The target was a protein-tyrosine-phosphatase from the Terrabacteria group. Its site spanned helices, strands and loops, where a histidine and a nonpolar patch lay among many acidic side chains. The effects described here, plausible but untested, were computed from modelled structures rather than measured.

Target sequence: MVKVLFVCLGNICRSPMAEFILKDIVKKRGLENEFIIDSAATSDYNEKFQIGIYPEAKDILKKMNVPFTDRISRHMKKEDYDQFDYILAMEEENIKNILKIIKEDPEHKVMRLLDFTESPRDIIDPWYYGNFDVTYNDIKYGCETFIEYVMEETNEKNNMDRN

Starting binder, a nanobody: EVQLVESGGGLVQTGDSLRLSCAASGSIRLFVQSAWFRQAPGKQRELVARVIGSRRKSYADFAKVRFTISRDTAKQTVYLQMSSLRPEDTAVYYCAVLESGTWYWGQGTQVTVSS

Folding the sequences together gives this model.
Amino acid sequence: MVKVLFVCLGNICRSPMAEFILKDIVKKRGLENEFIIDSAATSDYNEKFQIGIYPEAKDILKKMNVPFTDRISRHMKKEDYDQFDYILAMEEENIKNILKIIKEDPEHKVMRLLDFTESPRDIIDPWYYGNFDVTYNDIKYGCETFIEYVMEETNEKNNMDRN
Amino acid sequence: EVQLVESGGGLVQTGDSLRLSCAASGSIRLFVQSAWFRQAPGKQRELVARVIGSRRKSYADFAKVRFTISRDTAKQTVYLQMSSLRPEDTAVYYCAVLESGTWYWGQGTQVTVSS
Repeated sequence: MVKVLFVCLGNICRSPMAEFILKDIVKKRGLENEFIIDSAATSDYNEKFQIGIYPEAKDILKKMNVPFTDRISRHMKKEDYDQFDYILAMEEENIKNILKIIKEDPEHKVMRLLDFTESPRDIIDPWYYGNFDVTYNDIKYGCETFIEYVMEETNEKNNMDRN
Repeated sequence: EVQLVESGGGLVQTGDSLRLSCAASGSIRLFVQSAWFRQAPGKQRELVARVIGSRRKSYADFAKVRFTISRDTAKQTVYLQMSSLRPEDTAVYYCAVLESGTWYWGQGTQVTVSS
């Protein structure tokens, strides 16, 4: 069982897109029961006002035939640290705010989604910069590379255990 | 918090081989990437080689044939084996790990290749 939490500032654009893109990937690979996938925000603003997935984020998911369900933004809690194996931020500023919530990361769970790629970088917030296609492509690239990383690490563990 | 200490640099001749070592203060399995970079005088720091996860290696074009990155998780050490060295390989070589969106660097080890 691999437990993944995607985190961004508001949990209405980037992290919900990542959640549903990875859910779609694992379902298509027949691994749906091997993963727990959720998302959260570093800010409590959208949770307080019960804000859901941003309409343009839904539009790009529909356009790309990625299934999703409506959900309300939720604020990340300190307790999330122990509940997840990977805490994947969209940008460095998210990491700073995650660390304010959890205080420390002794198990090295917190990293950027694109840190798993040959092009580690921030995923730009489409809310402020208006380009949901670029954000979608970056998230999909990160999710595809991340799932390959997880599968590769699982295979390495299984090979060691066979001896 | 992580500390990286490079060693193995020096002055060598064109065609020589050299093995760089990087000792890490923590478990290198916990970092999603470990890498070697280099910086020649007046140039930007550039990637030489990286390891992502347990096995995924990639190399800069100049390094693909002549250099090999490896790691020994028992010794918490990352290696760069360099062969067929050329004067243009002269640079300070830096070990690095990617931790929470930030590259952390060693102090570097000088490699100088004379003709």

Numbering ran sequentially along each chain, not by an antibody scheme. All swaps were in the binder, and each trial was compared with the working design, the best so far.

Trial 1 swapped Q to K at position 33 and T to L at position 102. In CDR1, Q33 had hydrogen-bonded to the backbone of target D115 and T117, while T102 in CDR3 grazed target E92. The variant ranked far lower and could not be placed reliably. Lysine lacks glutamine's amide and may have failed to replace its bonds, though neither swap was tested alone.

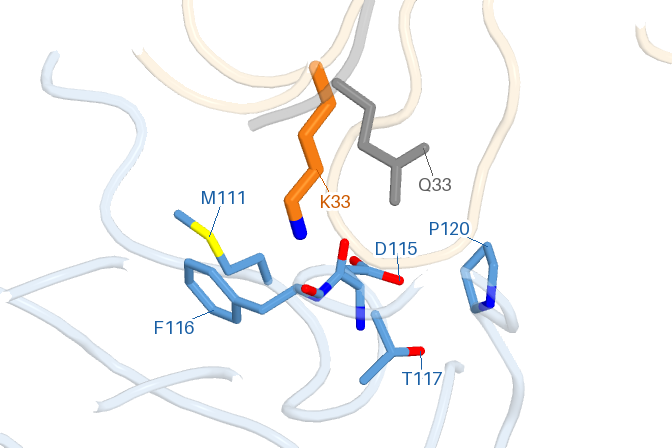
Q to K at position 33, overlaid on the earlier pose near target D115 and T117, with the old side chain gray, the new orange and target residues blue. Only one of the repeated predictions is pictured each time, with dashes for its possible hydrogen bonds; a bond that most other predictions lack is treated as absent in the text.

Trial 2 changed CDR2, with I to V at position 52 and G to R at position 53. I52 had rested against target F116, T117 and E118, and G53 had brushed Y149 and E153. This pair ranked far lower, with no dependable pose. Valine may have underfilled its space, or arginine overcrowded glycine's.

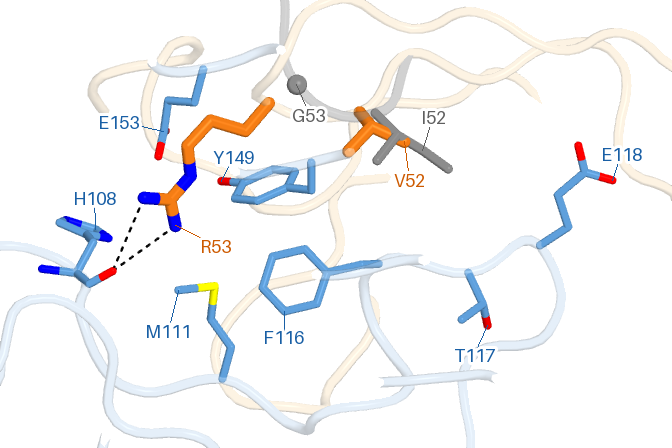
I to V at position 52 and G to R at position 53, near target F116, T117 and Y149.

Trial 3 swapped G to V at position 101, whose backbone had hydrogen-bonded to target D115. The design ranked lower. Valine kept that bond and met target E92 and R112, but binder V32 lost contact with D115, suggesting that the added bulk shifted the fit.

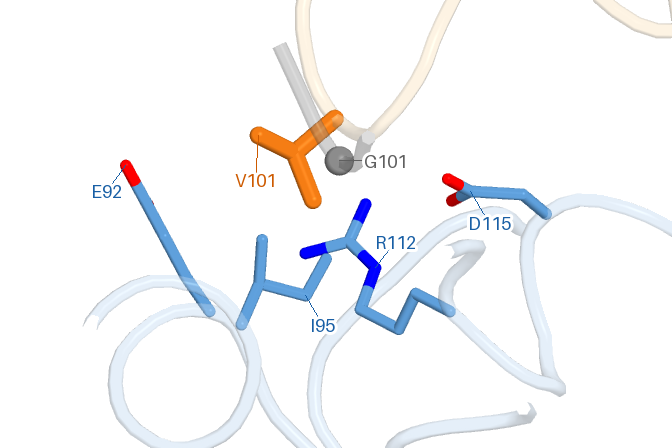
G to V at position 101, with target E92, R112 and D115.

Trial 4 combined L to R at position 30, which lay against target H108, with L to I at position 98, against target D115 and P120. It ranked higher and became the working design. Both new residues kept those partners, and binder G101 lost its bond to D115, so the contacts did not explain the gain.

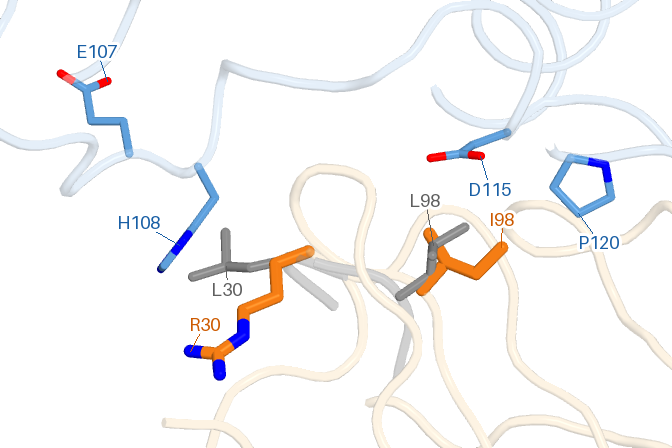
L to I at position 98 and L to R at position 30, with target H108, D115 and P120.

Trial 5 made four swaps: R to Y at position 29, S to T at position 54, K to T at position 57 and T to R at position 102. R29 had touched target M160 and S54 had hydrogen-bonded to E153, while the other two had no lasting partner. The combination ranked higher, and all four were carried forward. Y29 leaned on target H108, R102 skimmed E92, neither threonine held a contact, and binder S100 lost its bond to target V110. Binder R30 gained contact with target M111 and a salt bridge to E153, which may have helped, although no single swap could be credited.

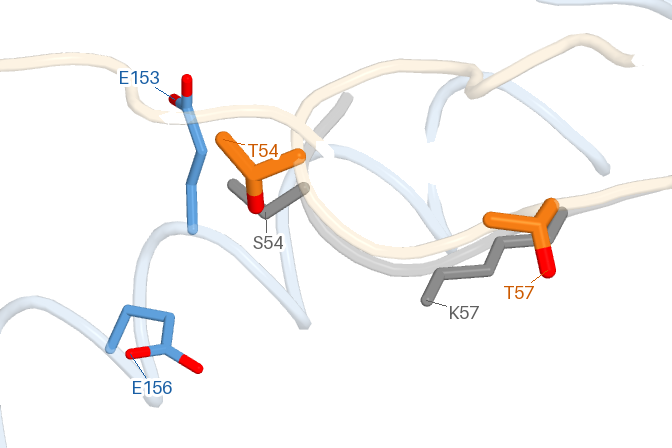
S to T at position 54 and K to T at position 57, with target E153 and E156.

Trial 6 swapped E to L at position 99 in CDR3, where glutamate had hydrogen-bonded to target H108. The result ranked higher and was adopted. Leucine lay against the histidine instead. It probably kept useful contact while removing a negative charge that, in the starting design, had sat near target D105.

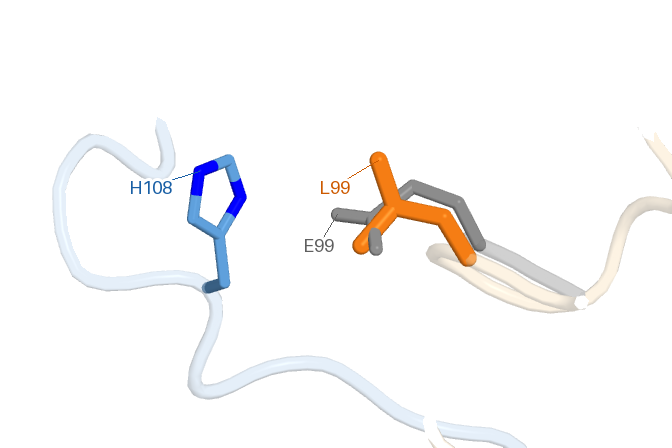
E to L at position 99, with target H108.

Trial 7 introduced Y to Q at position 29, R to Q at position 30, V to E at position 32 and G to E at position 101. Y29 had contacted target H108, and R30 had engaged Y86, H108, M111 and E153. V32 had nestled against target M111, D115 and F116, while G101 lay lightly by E92, I95, R112 and D115. The set ranked far lower, its placement uncertain. Removing a positive charge and adding glutamates near target acids probably caused repulsion.

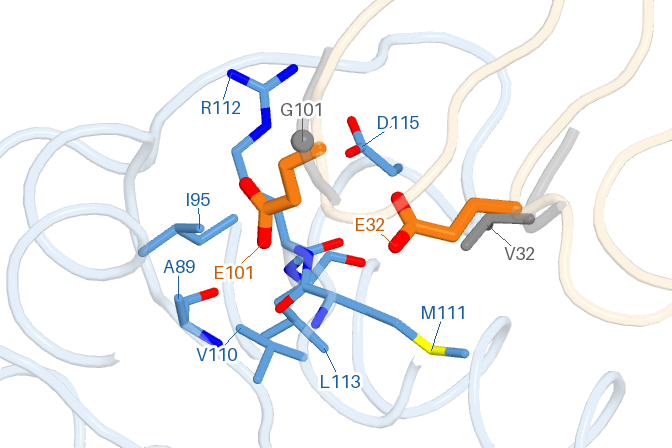
G to E at position 101 and V to E at position 32, overlaid on the earlier pose near target M111, R112 and D115.

Trial 8 swapped R to S at position 30. Arginine had hydrogen-bonded to target Y86, lain along Y86, H108 and M111, and formed a salt bridge with E153. With serine the design ranked lower. Only the H108 contact survived, suggesting that arginine's reach and charge both mattered.

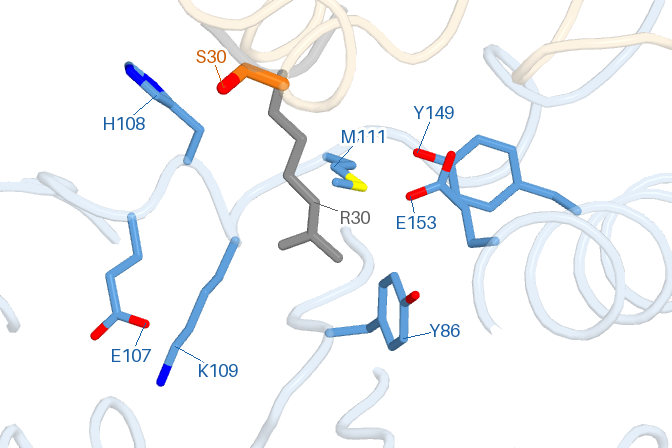
R to S at position 30, with target Y86, H108, M111 and E153.

Trial 9 paired Y to S at position 29, next to target H108, with R to F at position 55, which by then held target E152 through a salt bridge and a backbone hydrogen bond. The pair ranked lower. S29 found no stable partner, F55 touched target E156, and binder R30 lost its bonds to Y86 and E153 and its M111 contact. New bonds from binder T54 to target E153 and binder R56 to E152 apparently did not compensate.

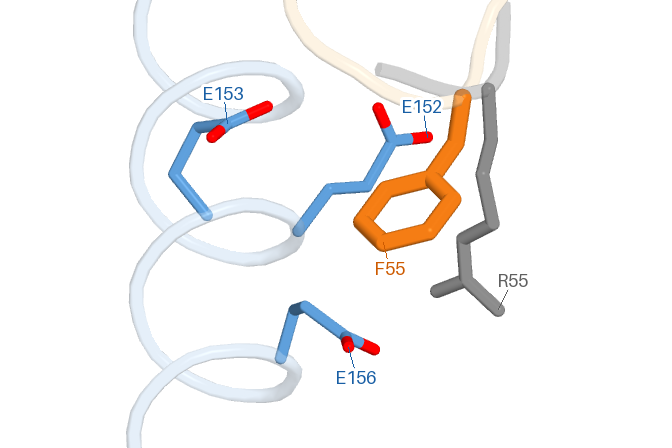
R to F at position 55, with target E152, E153 and E156.

Trial 10 comprised R to Y at position 55, R to K at position 56, S to G at position 58 and L to I at position 99. The old residues had engaged, respectively, target E152, the backbone of F116 and T145, E118, and H108. Together the swaps ranked far lower. Y55 touched E152 without a salt bridge, K56 paired with target E148 instead, G58 lost its hydrogen bond, and I99 only grazed H108. These losses probably outweighed new bonds from binder R30 and S100 to the target backbone.

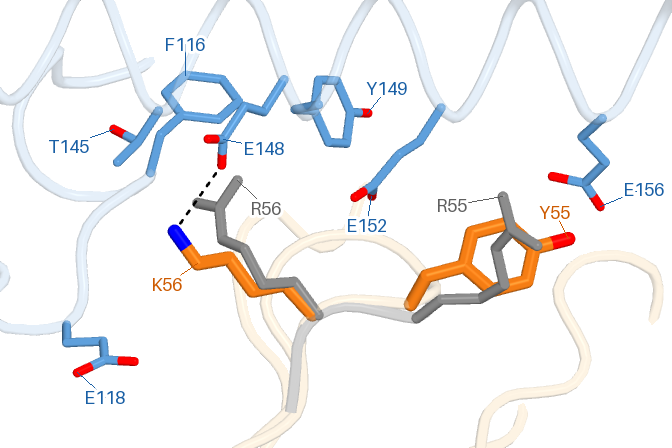
R to K at position 56 and R to Y at position 55, with target F116, T145, E148 and E152.

Trial 11 swapped V to W at position 32, against target M111, D115 and F116, and R to Q at position 56, bonded to the backbone of target F116 and T145. The variant ranked far lower and yielded no trustworthy pose. Tryptophan may have been too large, or glutamine too short.

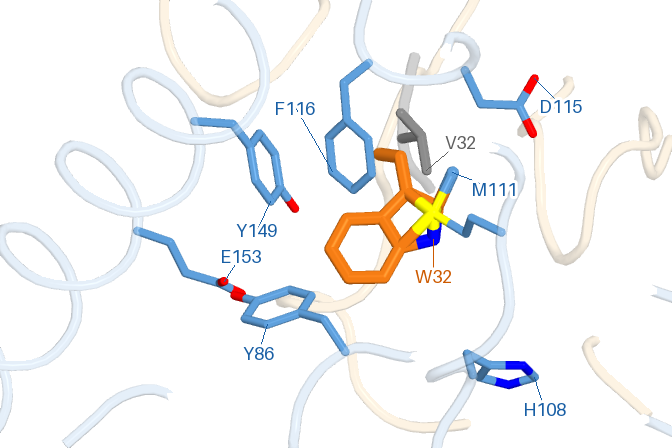
V to W at position 32, with target M111, D115 and F116.

Trial 12 brought together I to T at position 28, R to W at position 30, Q to L at position 33 and S to W at position 100. I28 had brushed target H108, and S100 had brushed I95, D105 and V110. R30 had bonded to target Y86 and E153, and Q33 to the backbone of D115 and T117. The design ranked far lower, and its position was unresolved. Lost polar bonds and bulky tryptophans were both plausible causes.

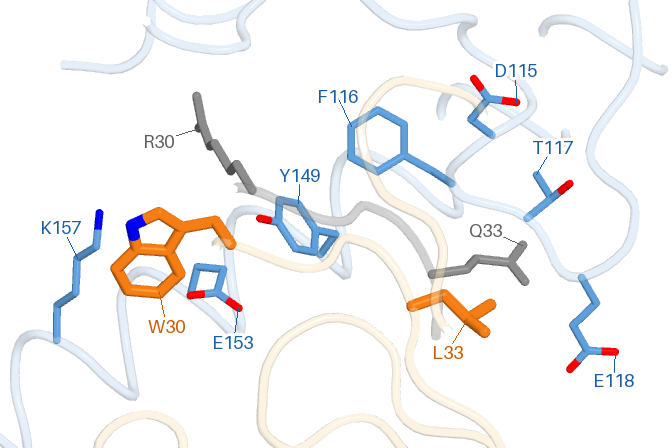
R to W at position 30 and Q to L at position 33, with target D115, T117 and E153.

Trial 13 swapped L to Y at position 99, against target H108, and R to Y at position 102, at the edge of target E92. It ranked far lower. Yet Y99 both touched and hydrogen-bonded to H108, and Y102 lay against E92. The contacts did not explain the drop, though lost positive charge may have contributed.

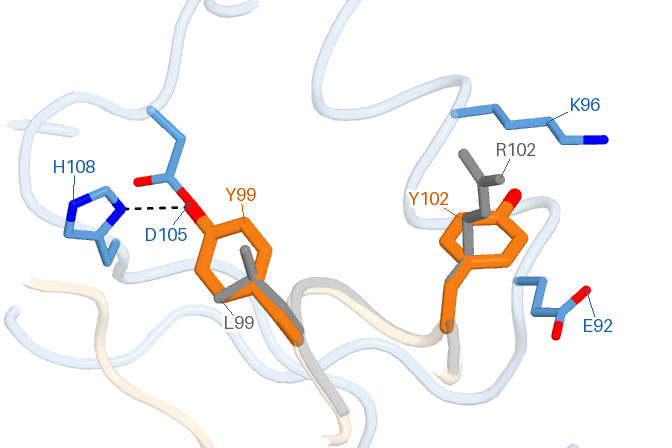
L to Y at position 99 and R to Y at position 102, with target H108 and E92.

Trial 14 swapped G to N at position 53, which had lightly touched target Y149 and E152. Asparagine ranked lower, despite hydrogen-bonding to E152 and the Y149 backbone. The loop may have needed glycine's small size or flexibility.

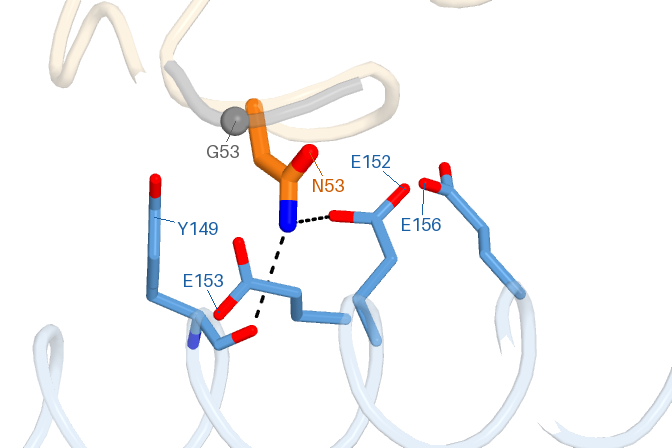
G to N at position 53, with target Y149 and E152.

Trial 15 swapped L to I at position 99, against target H108. This isomer ranked lower. I99 made no lasting contact, and binder R30 traded its bond to target Y86 for one to the D85 backbone, while binder T73 met target E156. Branching nearer the backbone probably kept isoleucine from reaching the histidine.

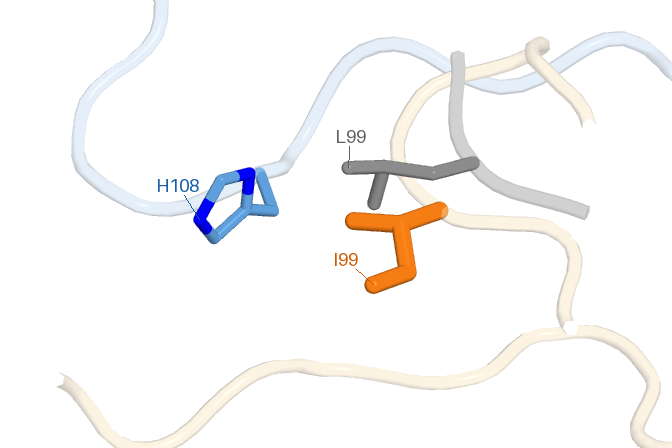
L to I at position 99, with target H108.

The best design overall came from trial 6 and carried the swaps of trials 4, 5 and 6. It ranked far higher than the start, with a confidently predicted interface.

Final sequence: EVQLVESGGGLVQTGDSLRLSCAASGSIYRFVQSAWFRQAPGKQRELVARVIGTRRTSYADFAKVRFTISRDTAKQTVYLQMSSLRPEDTAVYYCAVILSGRWYWGQGTQVTVSS

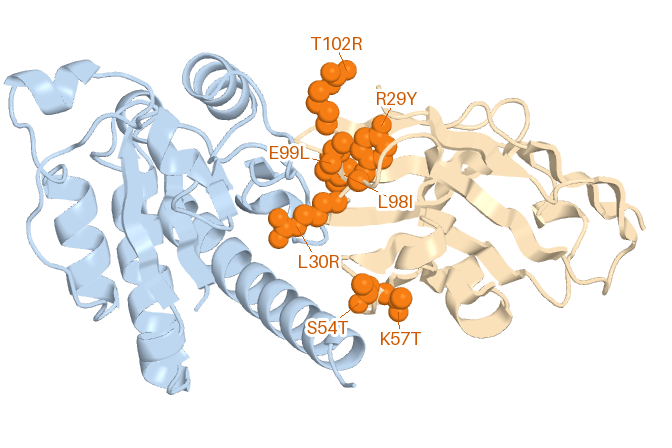
The final complex, with the target pale blue, the binder pale orange and side chains differing from the start as orange spheres.

The predictions favored a long, positive side chain at binder position 30, reaching target Y86, M111 and E153, and leucine at 99 against target H108. Glycine was preferred at 53 and 101. Single swaps supported these choices.

Evidence elsewhere came from grouped swaps and modelled contacts. It favored compact nonpolar V32, I52 and I98 along the target's M111 and F116 patch and adjoining loop, and aromatic Y29 beside H108. Among polar binder residues, Q33 and R56 bonded to the target backbone, R50 and S58 to E118, and T54 and R55 to E152. The predictions argued against adding negative charge near this acidic surface, giving up the binder's interface arginines, or enlarging its small residues, even when that added contacts.